Designing a helical minibinder against hexitol phosphatase B

A lone histidine, with a ring that can both pack and hydrogen bond, stands out in the site we are looking at. It belongs to our target, hexitol phosphatase B from Actinomycetota, and sits on a surface of helices and loops.

The target sequence, possibly one domain of the protein: MTAAYDGPVAIDAVIFDCDGLLVDTETAWTRAERVLYGRRGVAFTLDHKRELLGTSGPVAQAIVERHLGLEPGSGVTLQQEMHELALLEIQRTAPPMPGAPELVAELRRAGMPIGLASNSPHTLLRPSLRSAGFDTVFGAVVSAQDVVLGKPAPDVYLEACRRLGADPARSIALEDSPTGVGAARAAGMFVIGVPSLPGIELTGASLVAEALHAAEVRSALGLRLAA

The starting binder, 92 residues long: DDEDLEDFLDRFDNLRFFFVQDLSEAAQIYYEKKGSPEELKAYLKKIMEQHYKALYELYKENKDIFDEEDYEKAMEIFLKQFEEVIEYFIER

Predicted complex (target, then binder):
Amino acid sequence: MTAAYDGPVAIDAVIFDCDGLLVDTETAWTRAERVLYGRRGVAFTLDHKRELLGTSGPVAQAIVERHLGLEPGSGVTLQQEMHELALLEIQRTAPPMPGAPELVAELRRAGMPIGLASNSPHTLLRPSLRSAGFDTVFGAVVSAQDVVLGKPAPDVYLEACRRLGADPARSIALEDSPTGVGAARAAGMFVIGVPSLPGIELTGASLVAEALHAAEVRSALGLRLAA
Amino acid sequence: DDEDLEDFLDRFDNLRFFFVQDLSEAAQIYYEKKGSPEELKAYLKKIMEQHYKALYELYKENKDIFDEEDYEKAMEIFLKQFEEVIEYFIER
Repeated sequence: MTAAYDGPVAIDAVIFDCDGLLVDTETAWTRAERVLYGRRGVAFTLDHKRELLGTSGPVAQAIVERHLGLEPGSGVTLQQEMHELALLEIQRTAPPMPGAPELVAELRRAGMPIGLASNSPHTLLRPSLRSAGFDTVFGAVVSAQDVVLGKPAPDVYLEACRRLGADPARSIALEDSPTGVGAARAAGMFVIGVPSLPGIELTGASLVAEALHAAEVRSALGLRLAA
Repeated sequence: DDEDLEDFLDRFDNLRFFFVQDLSEAAQIYYEKKGSPEELKAYLKKIMEQHYKALYELYKENKDIFDEEDYEKAMEIFLKQFEEVIEYFIER
């Protein structure tokens, strides 16, 4: 335990976000976006991707509508097509994020209860876990579909803790997004932020690290520092 | 037949999921923009109207499987989800 550690003394459980934290799904989404645009005669460019990065929901739909020359509001009908394309690309490949397999394996060897809390539907979440080699490693896998409200509401984190018999106040969340940090904080958890992209601010995280394998992440989780 | 029903159910489930996801993202926009409750309600109403249009198109394409009574029940589900977001983020 390093000086200045202010997380829980005894850790009941560790709850992971999935997309951009354990599984690199972003490259699959980029491949899906390229197909979606290509079907409409538009070459998908780096500038298109830069405008979409960090966006979701209605903001992302408005950007896609503009890129493709569609009427405002028509992008809701593209969500089904994009979902199907994303699933296909995830099934082709969605590798683990750097350090994720090692960290998950170490926590399991230590006997730590581990769970997962995601805004993704099960139809994307389960294939993502399978593609990255995490198919059967979590004691609880909670989707926003399983609860009343998705992130930034705390529901997915509270449910994951409940399934593991863990007190959220004695549990740690790992997140890569502002929405996810908000959800975990609202659940009363200690939050380790690991941004998936440079420049993402994780305001409200208890600790921010550059990578899952960083010494401060391992220390906060009660694991030995790598030699 | 069974394949048509399964395809419909998948498309309906995805539409419900996208609605919930869009509502959750709207909550984040509210906090990031420091917008008023009135601004969030207006934004959520636009999201609901867009999804009601998509739900209507799904109903129109599938009337043999998904009749007018089913469509009305689906609208009630979406309204309940909208009200839950209002209660959690605005009225709390």

Every structure here, and every rise or fall in binding, is a computed prediction that no experiment has checked.

Binder helix 1 makes most of the initial contacts, while helix 2 meets target P58, G73 and V76, and helix 3 lies against the loop around target L149. Each candidate adds mutations to the best binder so far, which we call the reference.

1. We begin with N14I, F18Y and Q21M in helix 1, which together are expected to enhance affinity. I14 gives up a hydrogen bond to target Q80 but packs against both Q80 and H83. Y18 leaves Q80, stays against target Q79 and H83, and adds a hydrogen bond to that histidine. Where Q21 had no steady partner, M21 reaches target N119, A144 and G150. Any of these could contribute, and all carry forward into the new reference.

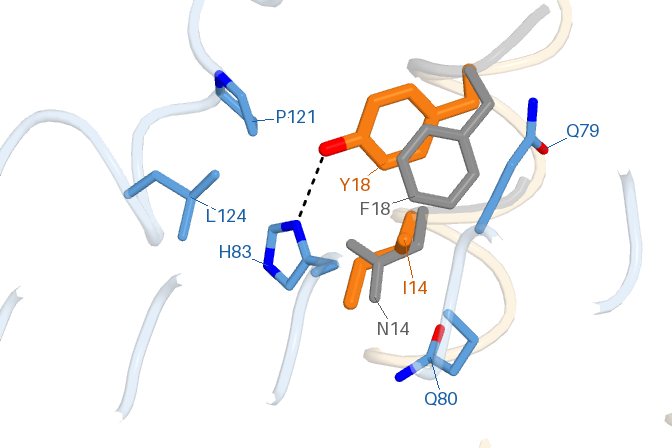
F18Y and N14I beside target Q79, Q80 and H83, with old side chains in gray, new ones in orange and target residues in blue. These views use one predicted model apiece and draw its polar contacts as dashes; the text goes by what most predictions agree on, which may be fewer bonds.

2. A26L, further along helix 1, is expected to reduce affinity sharply. The alanine only grazes target P58, and with leucine the binder cannot be placed reliably. There may be too little room for a larger side chain, and A26 stays.

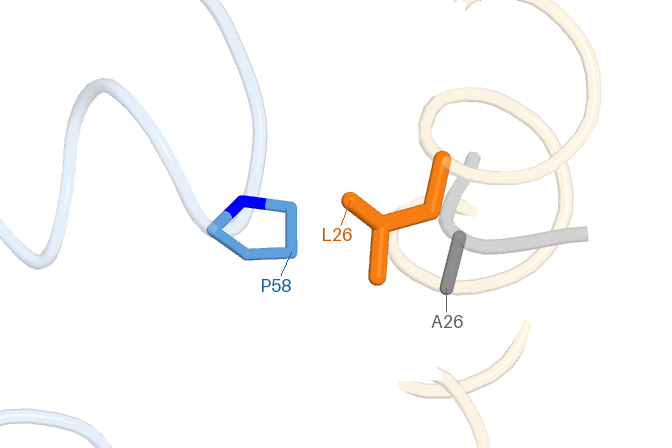
A26L next to target P58.

3. Pairing M21V with H51F is expected to reduce affinity greatly. In the reference, M21 lies against target N119, A144 and G150, and H51 in helix 2 meets target V76. Valine may lack methionine's reach, but without a trustworthy complex we cannot separate the two mutations, and neither is kept.

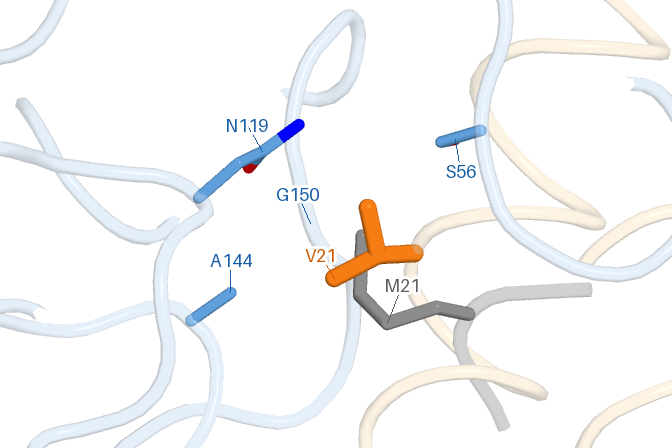
M21V among target S56, N119, A144 and G150.

4. Next come E25D, Q28I and F89L, a set expected to reduce affinity by a wide margin. E25 normally hydrogen bonds to target S56 and rests on G57 and P58. Binder Q28 meets target P152, while F89 has no steady partner in this reference. The candidate's position is uncertain, so we can only suspect that aspartate falls short of S56.

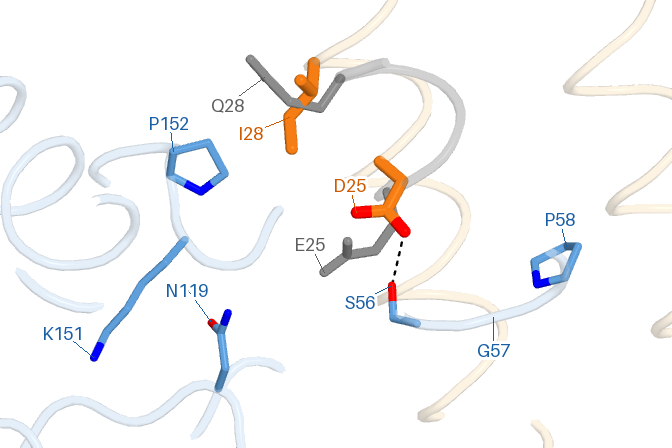
E25D and Q28I with target S56, G57, P58 and P152.

5. V20K, alone in helix 1, is expected to enhance affinity. Valine merely brushes target V148, whereas lysine hydrogen bonds to the backbone of target A144 and V147. Its long chain probably delivers an amine to carbonyl oxygens that valine cannot engage. This candidate becomes the reference.

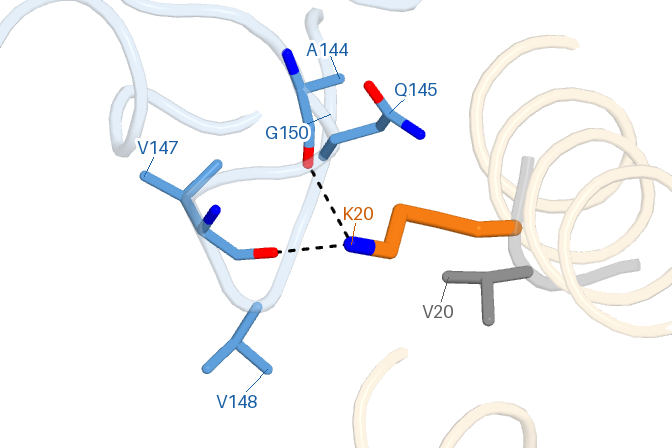
V20K near target A144, V147 and V148.

6. With L15W and S24E, we expect a large reduction in affinity. Position 15 remains marginal even as tryptophan. E24 replaces serine's faint contacts with packing on target L149 and a hydrogen bond to the G150 backbone, and binder K20 gains a backbone bond to target V148. However, binder E84, Y88 and F89 lose target V148, P154 and P152, respectively. The local gains may come at the cost of unseating helix 3, and the pair is dropped.

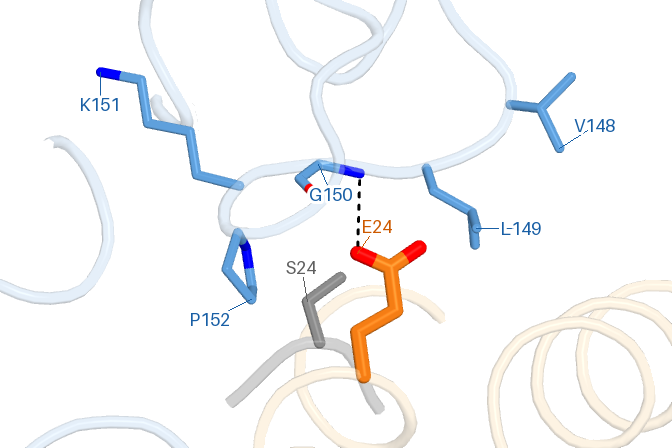
S24E beside the target loop from V148 to P152.

7. The combination of F17Y, D22M and V85M is expected to reduce affinity. Y17 gains a hydrogen bond to the backbone of target N119 but leaves A144. M22 packs along target G57, P58 and Q61, giving up aspartate's hydrogen bond to Q79, and M85 settles against target L149. The lost polar bond may outweigh the added packing, although no mutation is tested alone.

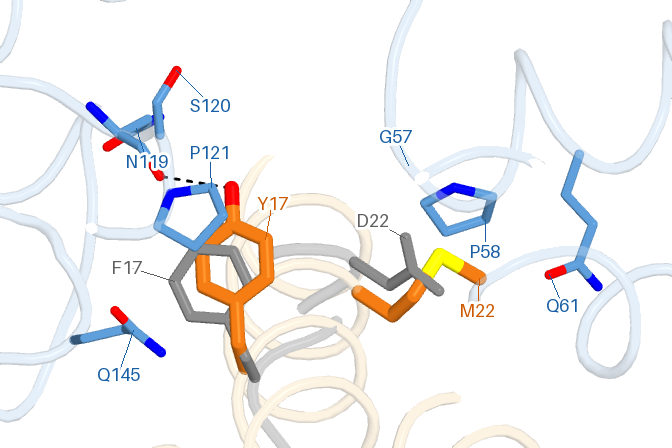
F17Y and D22M with target P58, Q61, N119 and P121.

8. What about R11S with Y88W? This pair is expected to reduce affinity. S11 trades arginine's packing against target Q80 for a hydrogen bond. In helix 3, Y88 spans target L149, A153 and P154, but tryptophan retains only L149. The bulkier ring may fit that surface less well, though serine could share the responsibility.

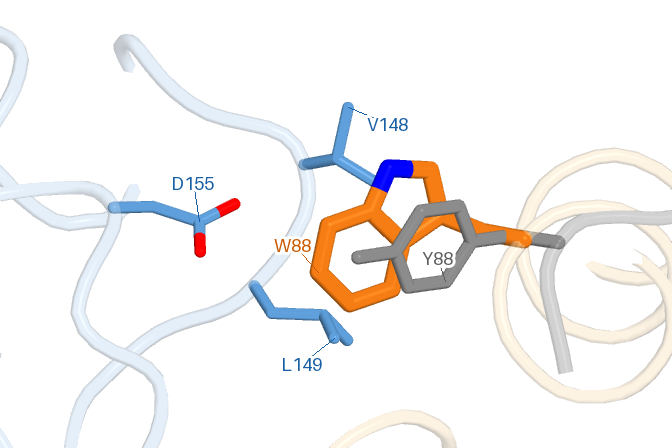
Y88W near target V148, L149 and D155, with the old binder laid onto the new pose.

9. Shortening a helix 2 side chain through Q50N is expected to reduce affinity. Both amides touch target G73, so the local contacts do not explain the result. Elsewhere, binder F17 loses target S120, which may reflect a small shift in how the binder sits.

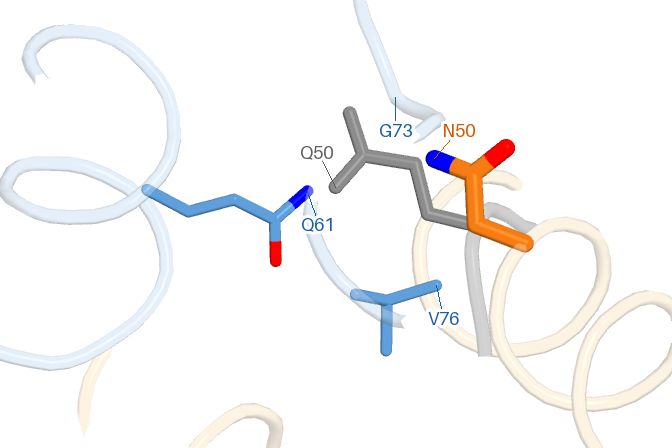
Q50N with target Q61, G73 and V76.

10. Back in helix 1, F17L is expected to reduce affinity. Phenylalanine covers target S120, P121, A144 and Q145, while leucine holds only Q145. Binder M21 also loses A144, although R11 gains a hydrogen bond to target Q80. A flat ring seems to bridge these target segments better than a branched chain.

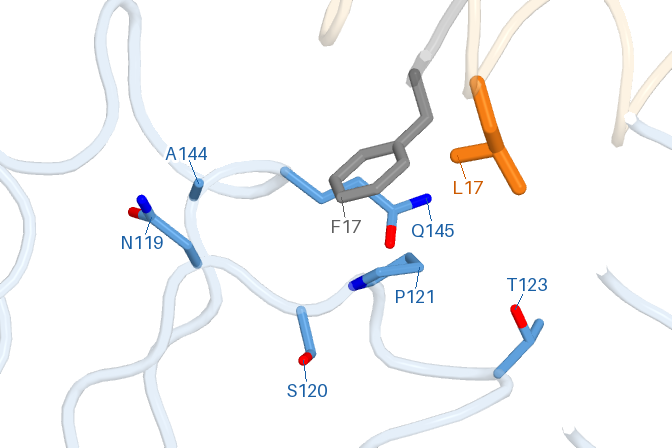
F17L among target S120, P121, A144 and Q145.

11. Taken together, R11A, L15I and F17H are expected to leave affinity about unchanged. A11 keeps only a trace of arginine's contact with target Q80, and I15 loses leucine's already faint contacts. H17 leaves target S120 and A144, keeps P121 and Q145, and hydrogen bonds to the N119 backbone. Gains and losses may cancel, and candidate 5 remains the reference.

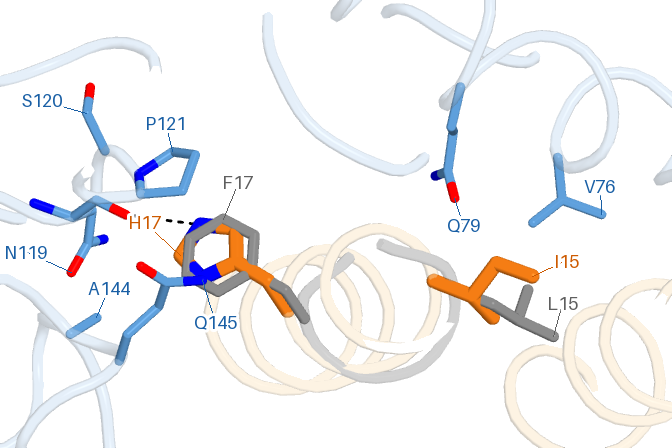
F17H and L15I with target V76, Q79, N119, P121 and Q145.

12. A candidate carrying L15I, F17M and Y88D is expected to reduce affinity severely. I15 has no steady partner, and M17 retains only target P121 and Q145. D88 exchanges tyrosine's broad packing for target V148 and sits near target D155, where like charges probably repel. Binder K20 and M21 also change partners, both losing target A144, so the damage may have several sources.

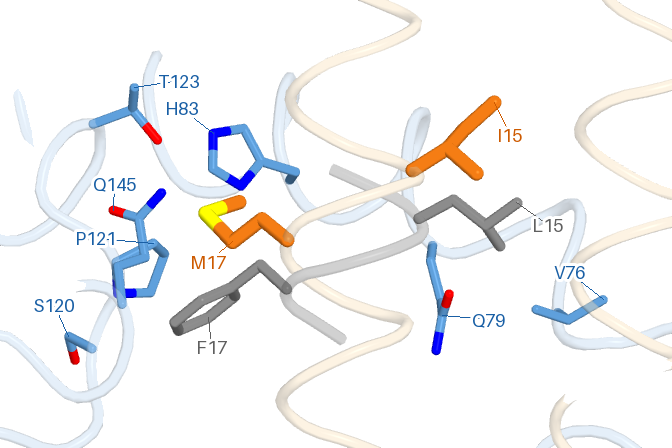
F17M and L15I near target V76, Q79, P121 and Q145.

13. By itself, F17N is expected to reduce affinity steeply. No dependable bound arrangement emerges, so we have no new contacts to inspect. Asparagine can hydrogen bond, but presumably cannot replace the ring's packing against target P121 and Q145.

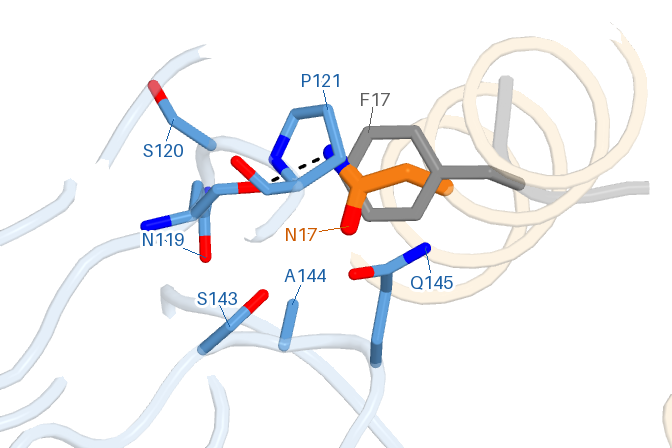
F17N beside target N119, P121 and Q145.

14. From R11H, Q81Y and V85E, we expect much reduced affinity. In the reference, R11 rests against target Q80, Q81 hydrogen bonds to the backbone of target V148, and V85 skims target L149. Losing that bond or placing a charge beside leucine could hurt, but the modelled complex is too uncertain to tell.

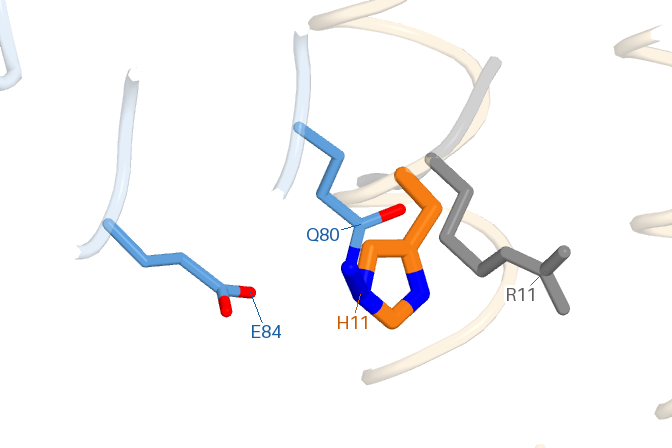
R11H with the target's Q80 and E84.

15. Now R11K joins F17H, and the pair is expected to enhance affinity. K11 touches target Q80 more lightly than arginine does. H17 again trades packing at target S120 and A144 for a hydrogen bond to the N119 backbone, while holding P121 and Q145. Candidate 11 has the same histidine without a net gain, so positions 11 and 15 may also matter. Both mutations enter the reference.

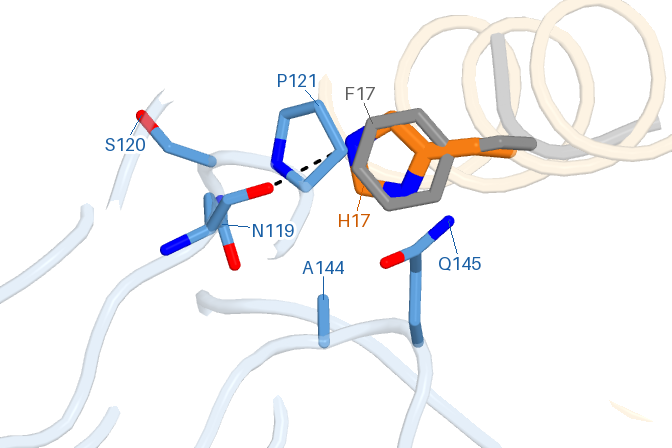
F17H among target N119, S120, P121, A144 and Q145.

16. In helix 2, Y43A and Q50N are expected to reduce affinity markedly. Alanine removes the tyrosine's packing against target P58, and N50 leaves target G73 to hover near Q61 and V76. Binder E25 also loses target G57. Q50N alone costs less, albeit on an earlier reference, which suggests that removing the ring adds to the loss. Neither mutation is kept.

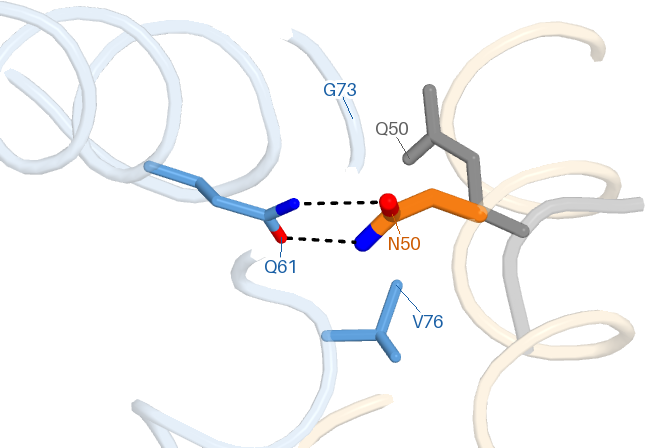
Q50N beside target Q61, G73 and V76.

The best design overall is candidate 15, which carries R11K, N14I, F17H, F18Y, V20K and Q21M. Together these are expected to enhance affinity greatly over the start, and the interface is modelled with confidence.

Its sequence: DDEDLEDFLDKFDILRHYFKMDLSEAAQIYYEKKGSPEELKAYLKKIMEQHYKALYELYKENKDIFDEEDYEKAMEIFLKQFEEVIEYFIER

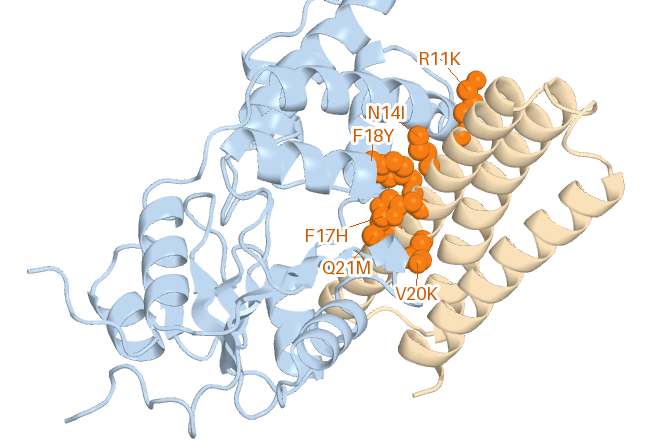
The whole final complex, with the target in pale blue, the binder in pale orange and side chains that differ from the start as orange spheres.

So what does this target want? Along binder helix 1, the predictions favor packing combined with well-placed hydrogen bonds. I14 and Y18 meet target H83, and the long, nonpolar M21 reaches target N119 and A144, although their benefit appears only as a group. Position 17 favors a flat ring, phenylalanine or histidine, against target P121 and Q145. The clearest single gain is lysine at 20, bonding to the target backbone, while the acidic D22 and E25 supply hydrogen bonds to target Q79 and S56.

On the other helices, the predictions favor keeping Y43 against target P58, the full length of Q50 at target G73, and Q81 and Y88 along the target stretch from V148 to P154. They argue against a bulky leucine at 26 and against leucine or asparagine at 17. More tentatively, because the mutations come in groups, they also discourage shorter side chains at 21 and 25, glutamate at 24, and a negative charge at 88 beside target D155.